# An antibody Fv against the sensor domain of a DeoR-like repressor

How does an antibody grip a surface made largely of charged side chains and exposed backbone? That is the problem at this site on the C-terminal sensor domain of a DeoR-like transcriptional repressor. A helical stretch displays E86, E90, E93 and H94, then runs into a loop bearing L95 and R96, with V26, E27 and S70 to D75 alongside. Polar groups that give up water on binding need well-placed partners in return.

All structures and binding effects here come from computation, and none has been measured in the laboratory.

Target sequence: MGPVADQAIAALHFDLLFLGVHGISVEAGLSTPNLAEAETNRRLVQSARRVVVVADHTKWGTVGLSSFASLGQVDTLVTDSGLPQEARAEVSEHLRRLVVAGEPAEL

Starting Fv: VH: QVQLQQPGTDLVKPGASVKLSCKASGYDETVPNMHWVKQRPGQGLEWIGNIDLETGKTNQNEKFKNKATLTVDKSSSTAYMHLSSLTSEDSAVYYCAIIKYRLRYWGQGTTLTVSS VL: DIVMTQSQKFMSTSVGDRVSVTCKASQNVNDFLAWYQQKPGQSPKALIYSANKRLSGVPDRFTGSGSGTDFTLTISDVQSEDLTEYFCEQTIRRPYTFGGGTKLEIK

Predicted structure:
């Protein structure tokens, strides 16, 4: 992802962005170990009206090399049932919505 | 539209206890946490704690752990704050509030007066 | 606990002026800062969330700026109804804490 791709993204307007991340926390926000990815993601978040982050519970508390957005820019976090209740309580105060996808229902 | 209903005033004697209420309505699919805030003249605003209106789970400011107990009646969407061993320092306006992302809704406050 | 400091308790201004209210955090709060207006005998009314985003129905003359530890609420074209008290709130870490307030008075 280079400057040309970043310029193309800046010309776009999204109603809804679904974004996967390598790390998410209150203090470090959304992060990735890849600087080029961080710049691309920063542009995507800036161009979106609503940002939905999809990340499994192992990403909570993980901090990558570069932060590209604050948690305050995230509307919804979709995660899994592995996220502890204390973490759910903490993160839900910073989002409009926390969605905890359960494991598949037992038949 | 979110509405938080609190009684306007309460007058109590020192050493007594009081249970303040906050009835919540009008929120959408997400059940919010209810926050409690104390305001005394000249002392500013102090966050007491919050309670999850769905589960009853609480987070509380250490300063208030021996003064305030937060509970909820889930069926009526009513949060309660029990204040014990009242002294004149407990005389204040007590607000309930939703403080979540862009949502900032405050009740009108209950003015508690602790006087002989 | 994160201490929120509003160094000016009182500020004198005139209708039509531009005034800036400041708030300093003792620790980094990222953009988890809100500004409130409170009129005598009323509950707080939120003006700004996430440091610089106006809530619905808040006039354009209210602008929030800053990040990290230094924050400013600017009121352009002050109106008579704006001559009241303003305070900041951090929500990055429990306990949530508030500034001591700044009262705007007629010059």
């Amino acid at each position: 992802m280079g400057p040309v791709a970043d310029q193309a993204i800046a010309a776009l307007h999204f109603d809804l962005l679904f974004l996967g991340v390598h790390g998410i926390s209150v203090e470090a926000g959304l992060s990735t170990p890849n600087l080029a990815e961080a710049e691309t993601n920063r542009r995507l978040v800036q161009s979106a009206r609503r940002v939905v982050v999809v990340a499994d519970h192992t990403k909570w508390g993980t901090v990558g090399l570069s932060s590209f957005a604050s948690l305050g820019q995230v509307d919804t976090l979709v995660t899994d049932s592995g996220l502890p209740q204390e973490a759910r309580a903490e993160v839900s105060e910073h989002l409009r919505r926390l969605v905890v996808a359960g494991e598949p229902a037992e038949l | 539209q979110v509405q938080l209903q609190q009684p306007g005033t309460d007058l109590v004697k020192p050493g007594a206890s009081v249970k303040l209420s906050c009835k919540a309505s009008g929120y959408d699919e997400t059940v919010p946490n209810m926050h409690w805030v104390k305001q005394r003249p000249g002392q500013g605003l102090e966050w007491i704690g919050n309670i999850d209106l769905e589960t009853g789970k609480t987070n509380q400011n250490e300063k208030f752990k021996n003064k305030a107990t937060l509970t909820v009646d889930k069926s009526s969407s009513t949060a309660y704050m029990h204040l014990s061993s009242l002294t004149s320092e407990d005389s204040a306006v007590y607000y309930c509030a939703i403080i979540k992302y862009r949502l900032r809704y405050w009740g009108q406050g209950t003015t508690l007066t602790v006087s002989s | 606990d994160i201490v929120m400091t509003q160094s000016q308790k009182f500020m004198s201004t005139s209708v039509g002026d531009r005034v800036s209210v400041t708030c300093k955090a003792s620790q980094n709060v990222n953009d988890f800062l809100a500004w409130y207006q409170q009129k005598p005998g009323q509950s707080p009314k939120a003006l700004i969330y996430s440091a610089n985003k106006r809530l619905s129905g808040v006039p354009d003359r209210f602008t929030g700026s800053g990040s990290g530890t230094d924050f400013t609420l600017t009121i352009s074209d002050v109106q008579s109804e704006d001559l009241t008290e303003y305070f900041c709130e951090q929500t990055i870490r429990r306990p949530y804490t508030f500034g001591g307030g700044t009262k705007l008075e007629i010059k």

Heavy and light chain residues carry the prefixes H: and L:, and target residues have none. Numbering is sequential along each chain and follows no antibody scheme. In the starting model, H:N33, H:H35, H:N50 and L:Y96 hydrogen-bond to E93, CDR-H3 lies along S92 to R96, and L:R93 forms a salt bridge with E27. Each round makes one change to the baseline, the best design so far.

## CDR-H1, CDR-L1 and CDR-L2

Round 1 makes H:T30→E in CDR-H1, where the threonine only grazes R96 and R97. The change is predicted to be neutral and is not kept. The glutamate rests against R97 and hydrogen-bonds to the L98 backbone, while H:E29 settles against R96. These contacts may be too exposed to outcompete water.

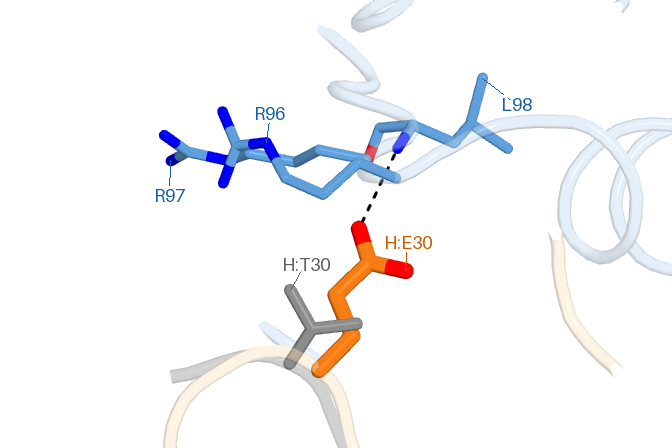
H:T30→E near R96, R97 and L98, with the old side chain in gray, the new one in orange and target residues in blue. Dashes in these pictures mark polar contacts in a single prediction; the text goes by what most predictions agree on, which may be fewer bonds.

Round 2 tries L:D31→S, replacing a CDR-L1 aspartate that hydrogen-bonds to S70. The variant is predicted to bind worse and is dropped. It has no reliable modelled pose, so new contacts cannot be read. Serine may lack the reach or charge to stand in for the carboxylate.

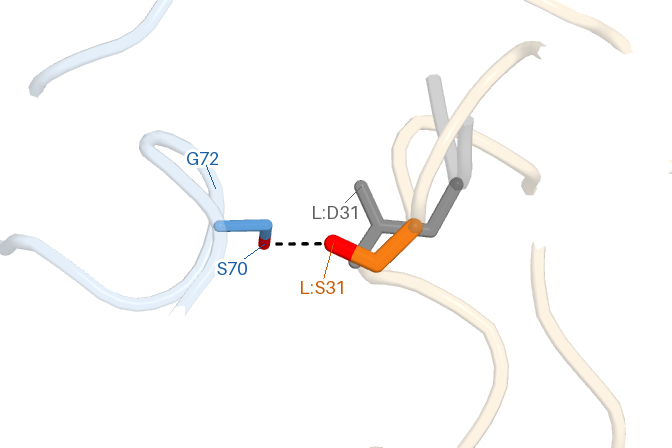
L:D31→S with S70 and G72.

In round 3, L:K53→N replaces a CDR-L2 lysine that brushes G72. The modelled interface improves, and this becomes the baseline. The asparagine makes no lasting target contact, and elsewhere H:E54 now sits near the like-charged E106. These contacts do not explain the gain.

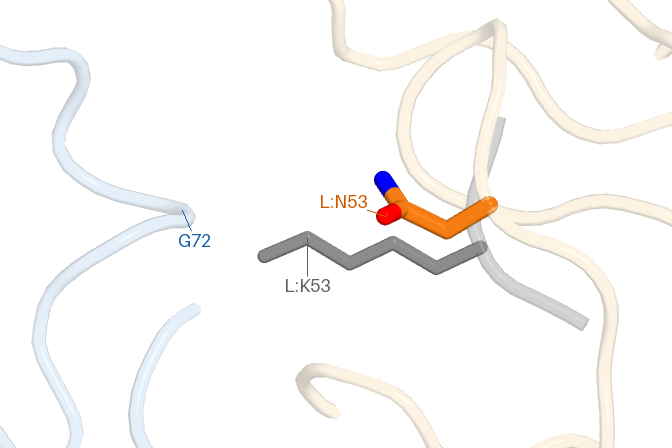
L:K53→N beside G72.

Round 4 applies H:T30→E to the new baseline, whose threonine still barely reaches R96 and R97. Predicted affinity is again about the same, so threonine stays. The glutamate meets R97 and the L98 backbone as before, and H:E54 is no longer close to E106. On both backgrounds, the extra contacts appear to add little.

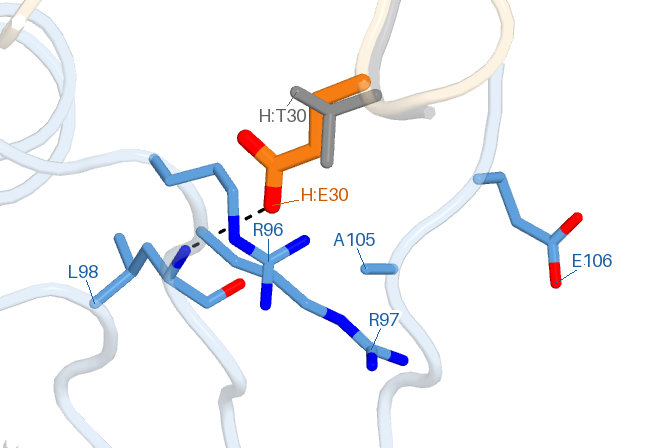
H:T30→E with R96, R97, L98, A105 and E106.

Round 5 returns to the aspartate that bonds to S70, with L:D31→W. This is predicted to be strongly deleterious and is discarded. The model cannot place the variant with confidence. Since both a small and a large replacement lose ground, the carboxylate itself probably matters, and the bulky indole may add crowding.

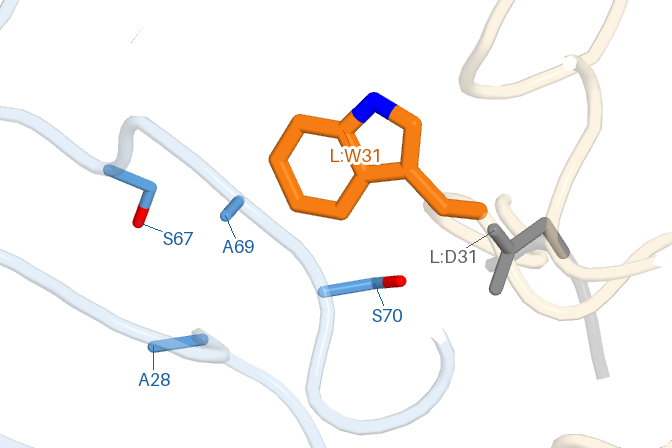
L:D31→W among A28, S67, A69 and S70.

## CDR-H3 and its light chain neighbours

Round 6 tests H:K100→W in CDR-H3. The lysine hydrogen-bonds to the S92 backbone and lies against E93 and R96. The change is expected to reduce affinity sharply, and lysine is retained. No dependable binding geometry emerges. A slender, flexible amine suits backbone carbonyls near the end of a helix, and a rigid ring probably cannot take its place.

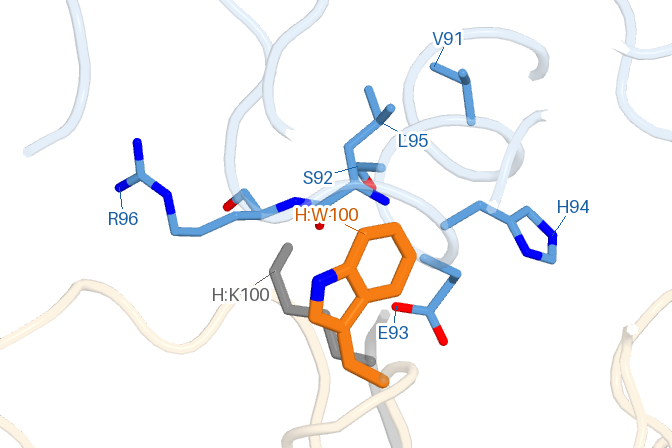
H:K100→W, with the variant laid onto the earlier design's pose, beside target residues V91 to R96.

Round 7 makes L:F32→I in CDR-L1, where the ring packs against V26 and H94. The predicted effect is neutral, leaving the baseline as it is. Isoleucine keeps the H94 contact but not V26, and the H:E54 approach to E106 disappears. A smaller nonpolar side chain seems sufficient here.

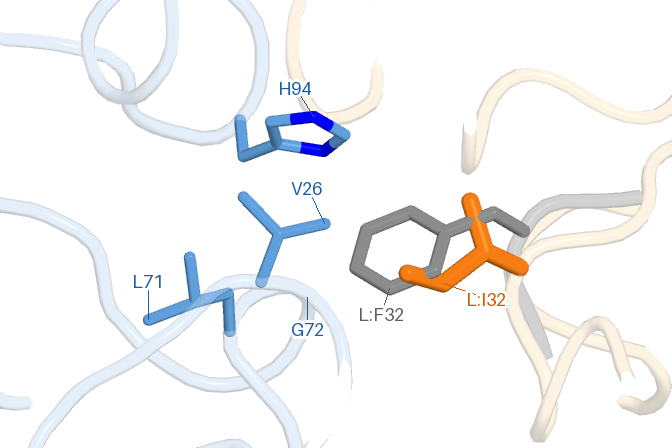
L:F32→I with V26, L71, G72 and H94.

For round 8, L:N30→Y replaces the CDR-L1 asparagine that hydrogen-bonds to the E27 backbone. The modelled interface deteriorates, so the change is set aside. Tyrosine leans on E27 without making that bond. H:E29 gains a salt bridge with R97, but H:K100 loses its bond to S92. Ring packing is apparently a poor trade for backbone hydrogen bonds.

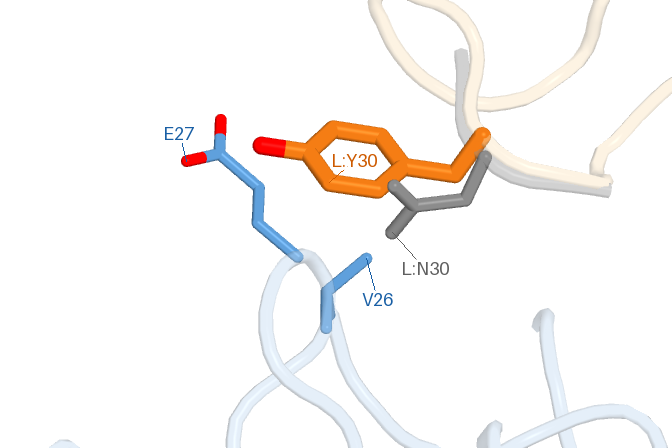
L:N30→Y beside V26 and E27.

Round 9 introduces H:R102→Y in CDR-H3, where the baseline's arginine makes only glancing contact with G72. The variant is predicted to bind worse and is not adopted. Tyrosine packs on R96, L:F32 gains L71 and G72, the L:T91 backbone bonds to H94, and H:E54 is clear of E106. However, H:K100 leaves R96 and H:N50 loses its hydrogen bond to E93. That lost bond may outweigh the gains.

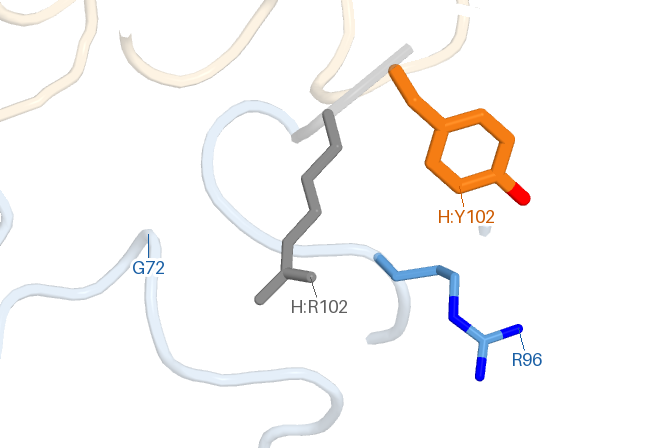
H:R102→Y with G72 and R96.

## Around E93, E27 and E106

Round 10 makes H:N33→W in CDR-H1, where the asparagine both touches and hydrogen-bonds to E93. A large loss of affinity is predicted, and the change is rejected. The variant's position on the target is uncertain. An indole probably cannot fit among the groups surrounding the carboxylate while preserving their geometry.

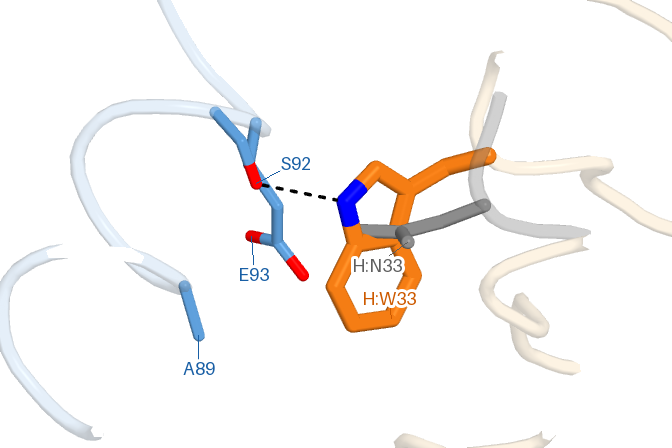
H:N33→W facing A89, S92 and E93.

Round 11 revisits the ring that rests on V26 and H94, with L:F32→L. Predicted binding hardly moves, and phenylalanine remains. Leucine only skims V26, L71, G72 and H94, while L:S50 now packs on G72 and bonds to its backbone. H:E54 again sits away from E106. Together with isoleucine, this suggests that the position does not need an aromatic ring.

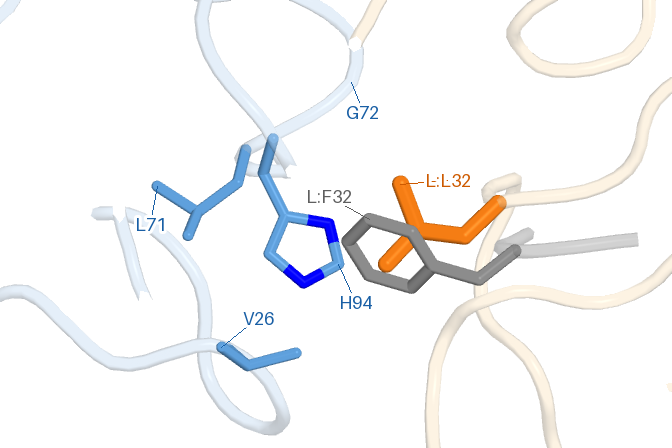
L:F32→L with V26, L71, G72 and H94.

In round 12, L:N30→R replaces the asparagine bonded to the E27 backbone. The change is predicted to be highly deleterious and goes no further. No trustworthy pose is found, although arginine might seem a natural partner for glutamate. As with tyrosine, the likely problem is a larger side chain where a short amide meets the backbone.

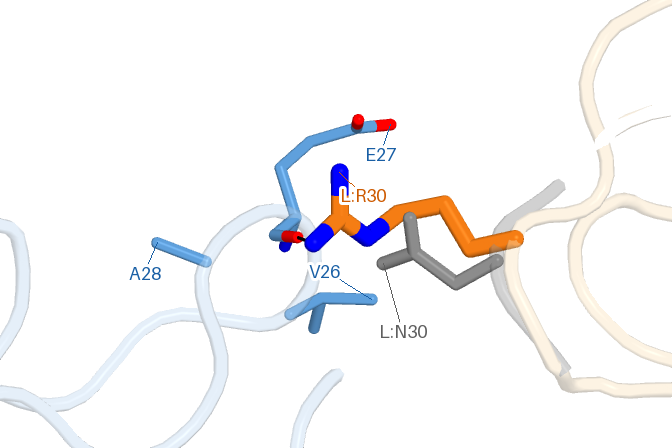
L:N30→R near V26, E27 and A28.

Round 13 tries H:V31→N in CDR-H1, where valine lightly touches E106. This is expected to enhance affinity, and it joins L:K53→N in the baseline. Asparagine touches E106 just as lightly. H:E54 is no longer near E106, but that also happens in neutral rounds, so the contacts leave the gain unexplained. A polar side chain may simply suit this edge better.

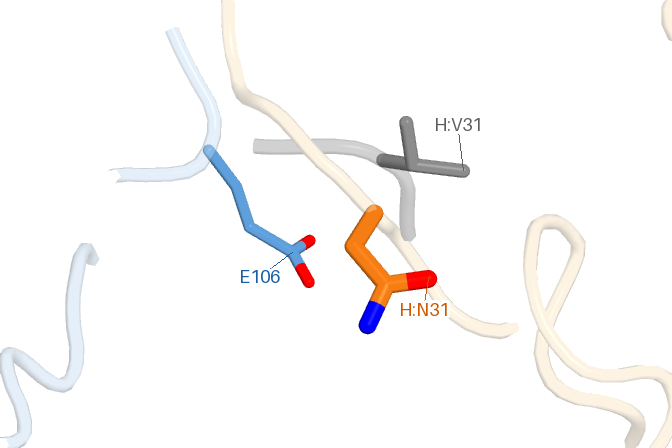
H:V31→N beside E106.

Round 14 makes H:N33→L, exchanging the amide that bonds to E93 for a hydrocarbon of similar size. The modelled interface deteriorates severely, and asparagine stays. Leucine presses on E93, the pose shifts, and H:H35, H:N50 and the H:Y101 backbone all lose their hydrogen bonds to that residue. Alongside the tryptophan result, this suggests that the position needs both compact size and a hydrogen-bond donor.

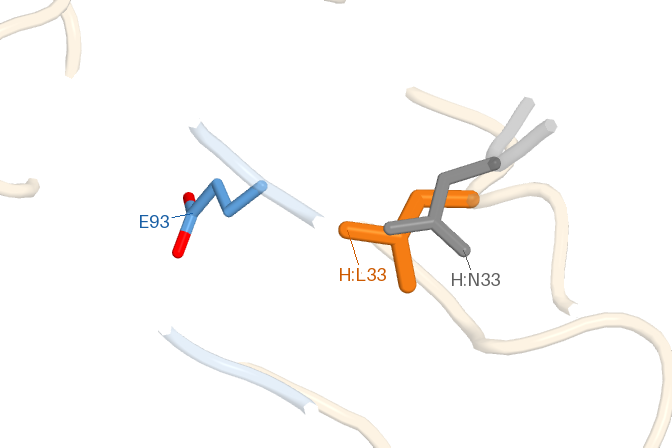
H:N33→L against E93.

## Along the target from Q85 to R96

Round 15 places H:K57→Y in CDR-H2, where lysine scarcely reaches Q85. The change is predicted to be beneficial and is carried forward. Tyrosine lies across Q85, E86 and A89, and L:I92 gains contact with E27. The small A89 side chain probably leaves room for a flat ring to cover the helix surface.

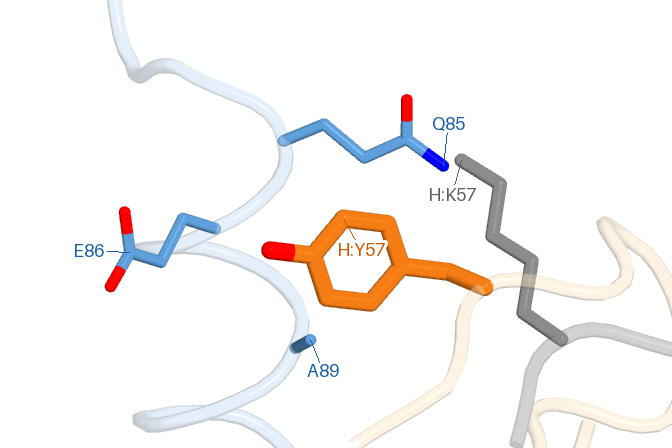
H:K57→Y with Q85, E86 and A89.

Round 16 tests H:Y101→R in CDR-H3. The tyrosine packs on V74, D75, H94, L95 and R96, and its backbone bonds to that of E93. The variant is expected to have reduced affinity and is not kept. Arginine retains H94 and L95 and bonds to the G72 and V74 backbones, while H:K100 gains a bond to the R96 backbone. Lost are the rest of the ring's packing, the E93 backbone bond and the L:D31 bond to S70. The new polar contacts apparently do not repay those losses.

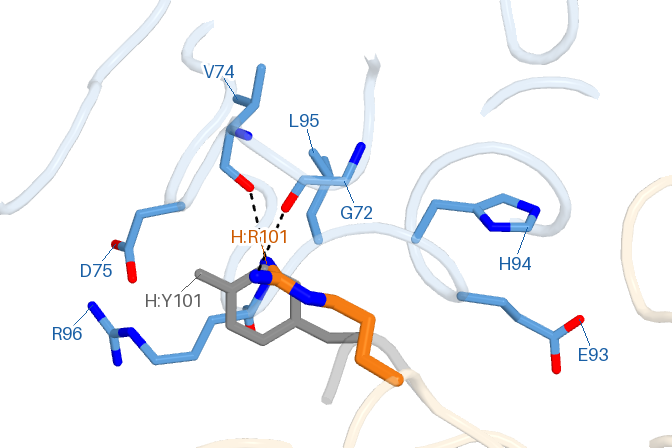
H:Y101→R with G72, V74, D75 and E93 to R96.

Round 17 makes H:I99→M in CDR-H3, where isoleucine has only marginal contact with E93. The variant is predicted to bind far worse, so isoleucine is retained. Methionine packs on E93, but H:N50 loses its bond to that glutamate, H:K100 no longer rests on it, and H:Y101 leaves D75. The longer side chain probably intrudes on the polar arrangement around E93.

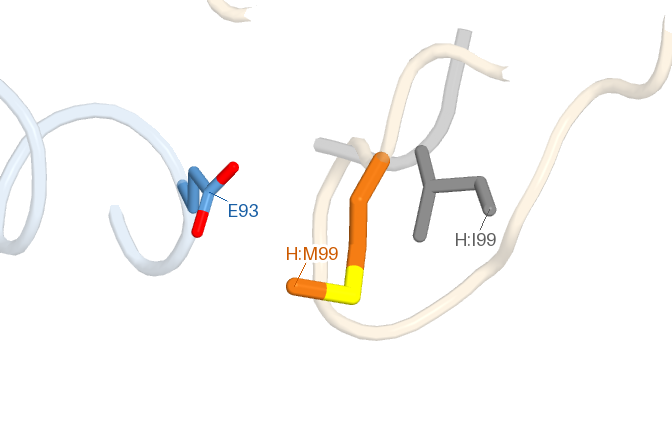
H:I99→M beside E93.

Round 18 tries H:E29→Q in CDR-H1, where the glutamate now packs and forms a salt bridge with R96. The change is predicted to be neutral, and the baseline stands. Glutamine keeps the packing without the salt bridge, and L:Y96 gains packing on E93. The charge pair seems to contribute little, perhaps because it is exposed to water.

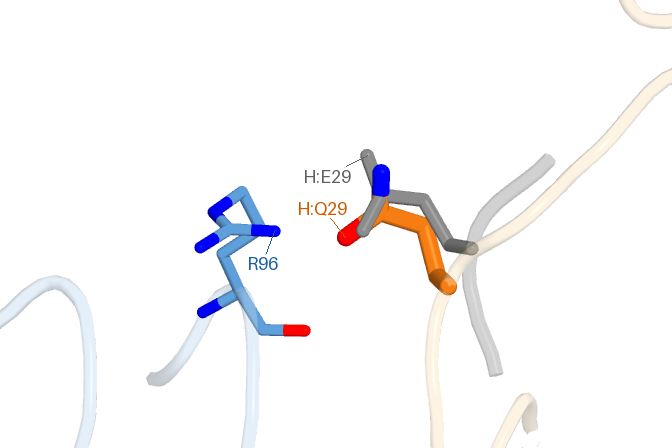
H:E29→Q next to R96.

## The resulting complex

The best design is the round 15 baseline, carrying L:K53→N, H:V31→N and H:K57→Y. It is predicted to bind far better than the starting Fv, with moderate confidence in the modelled interface.

Final Fv: VH: QVQLQQPGTDLVKPGASVKLSCKASGYDETNPNMHWVKQRPGQGLEWIGNIDLETGYTNQNEKFKNKATLTVDKSSSTAYMHLSSLTSEDSAVYYCAIIKYRLRYWGQGTTLTVSS VL: DIVMTQSQKFMSTSVGDRVSVTCKASQNVNDFLAWYQQKPGQSPKALIYSANNRLSGVPDRFTGSGSGTDFTLTISDVQSEDLTEYFCEQTIRRPYTFGGGTKLEIK

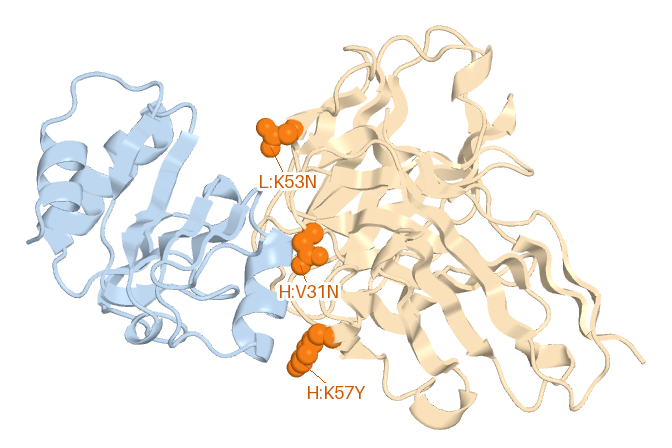
The whole final complex, with the target in pale blue, the binder in pale orange and side chains that differ from the start as orange spheres.

## What this target wants from a binder

The predictions favor compact hydrogen-bond donors around E93: H:N33, H:H35 and H:N50, joined by the hydroxyl of L:Y96. Only H:N33 is changed directly, but every variant seen to lose the H:N50 bond is predicted to bind worse. In CDR-H3 they favor isoleucine at H:99, lysine at H:100 for the S92 backbone, tyrosine at H:101 for broad packing, and arginine over tyrosine at H:102.

On the light chain, the models prefer a short amide at L:30 for the E27 backbone and a carboxylate at L:31 for S70, while L:32 accepts phenylalanine, isoleucine or leucine. At the edges they favor tyrosine at H:57 over the Q85 to A89 helix surface and, for less clear reasons, asparagine at H:31 and L:53.

The predictions argue against crowding E93, replacing its partners with hydrocarbon, or putting larger side chains where short polar ones already meet the target. Acidic side chains facing R96 and R97 are expected to offer little.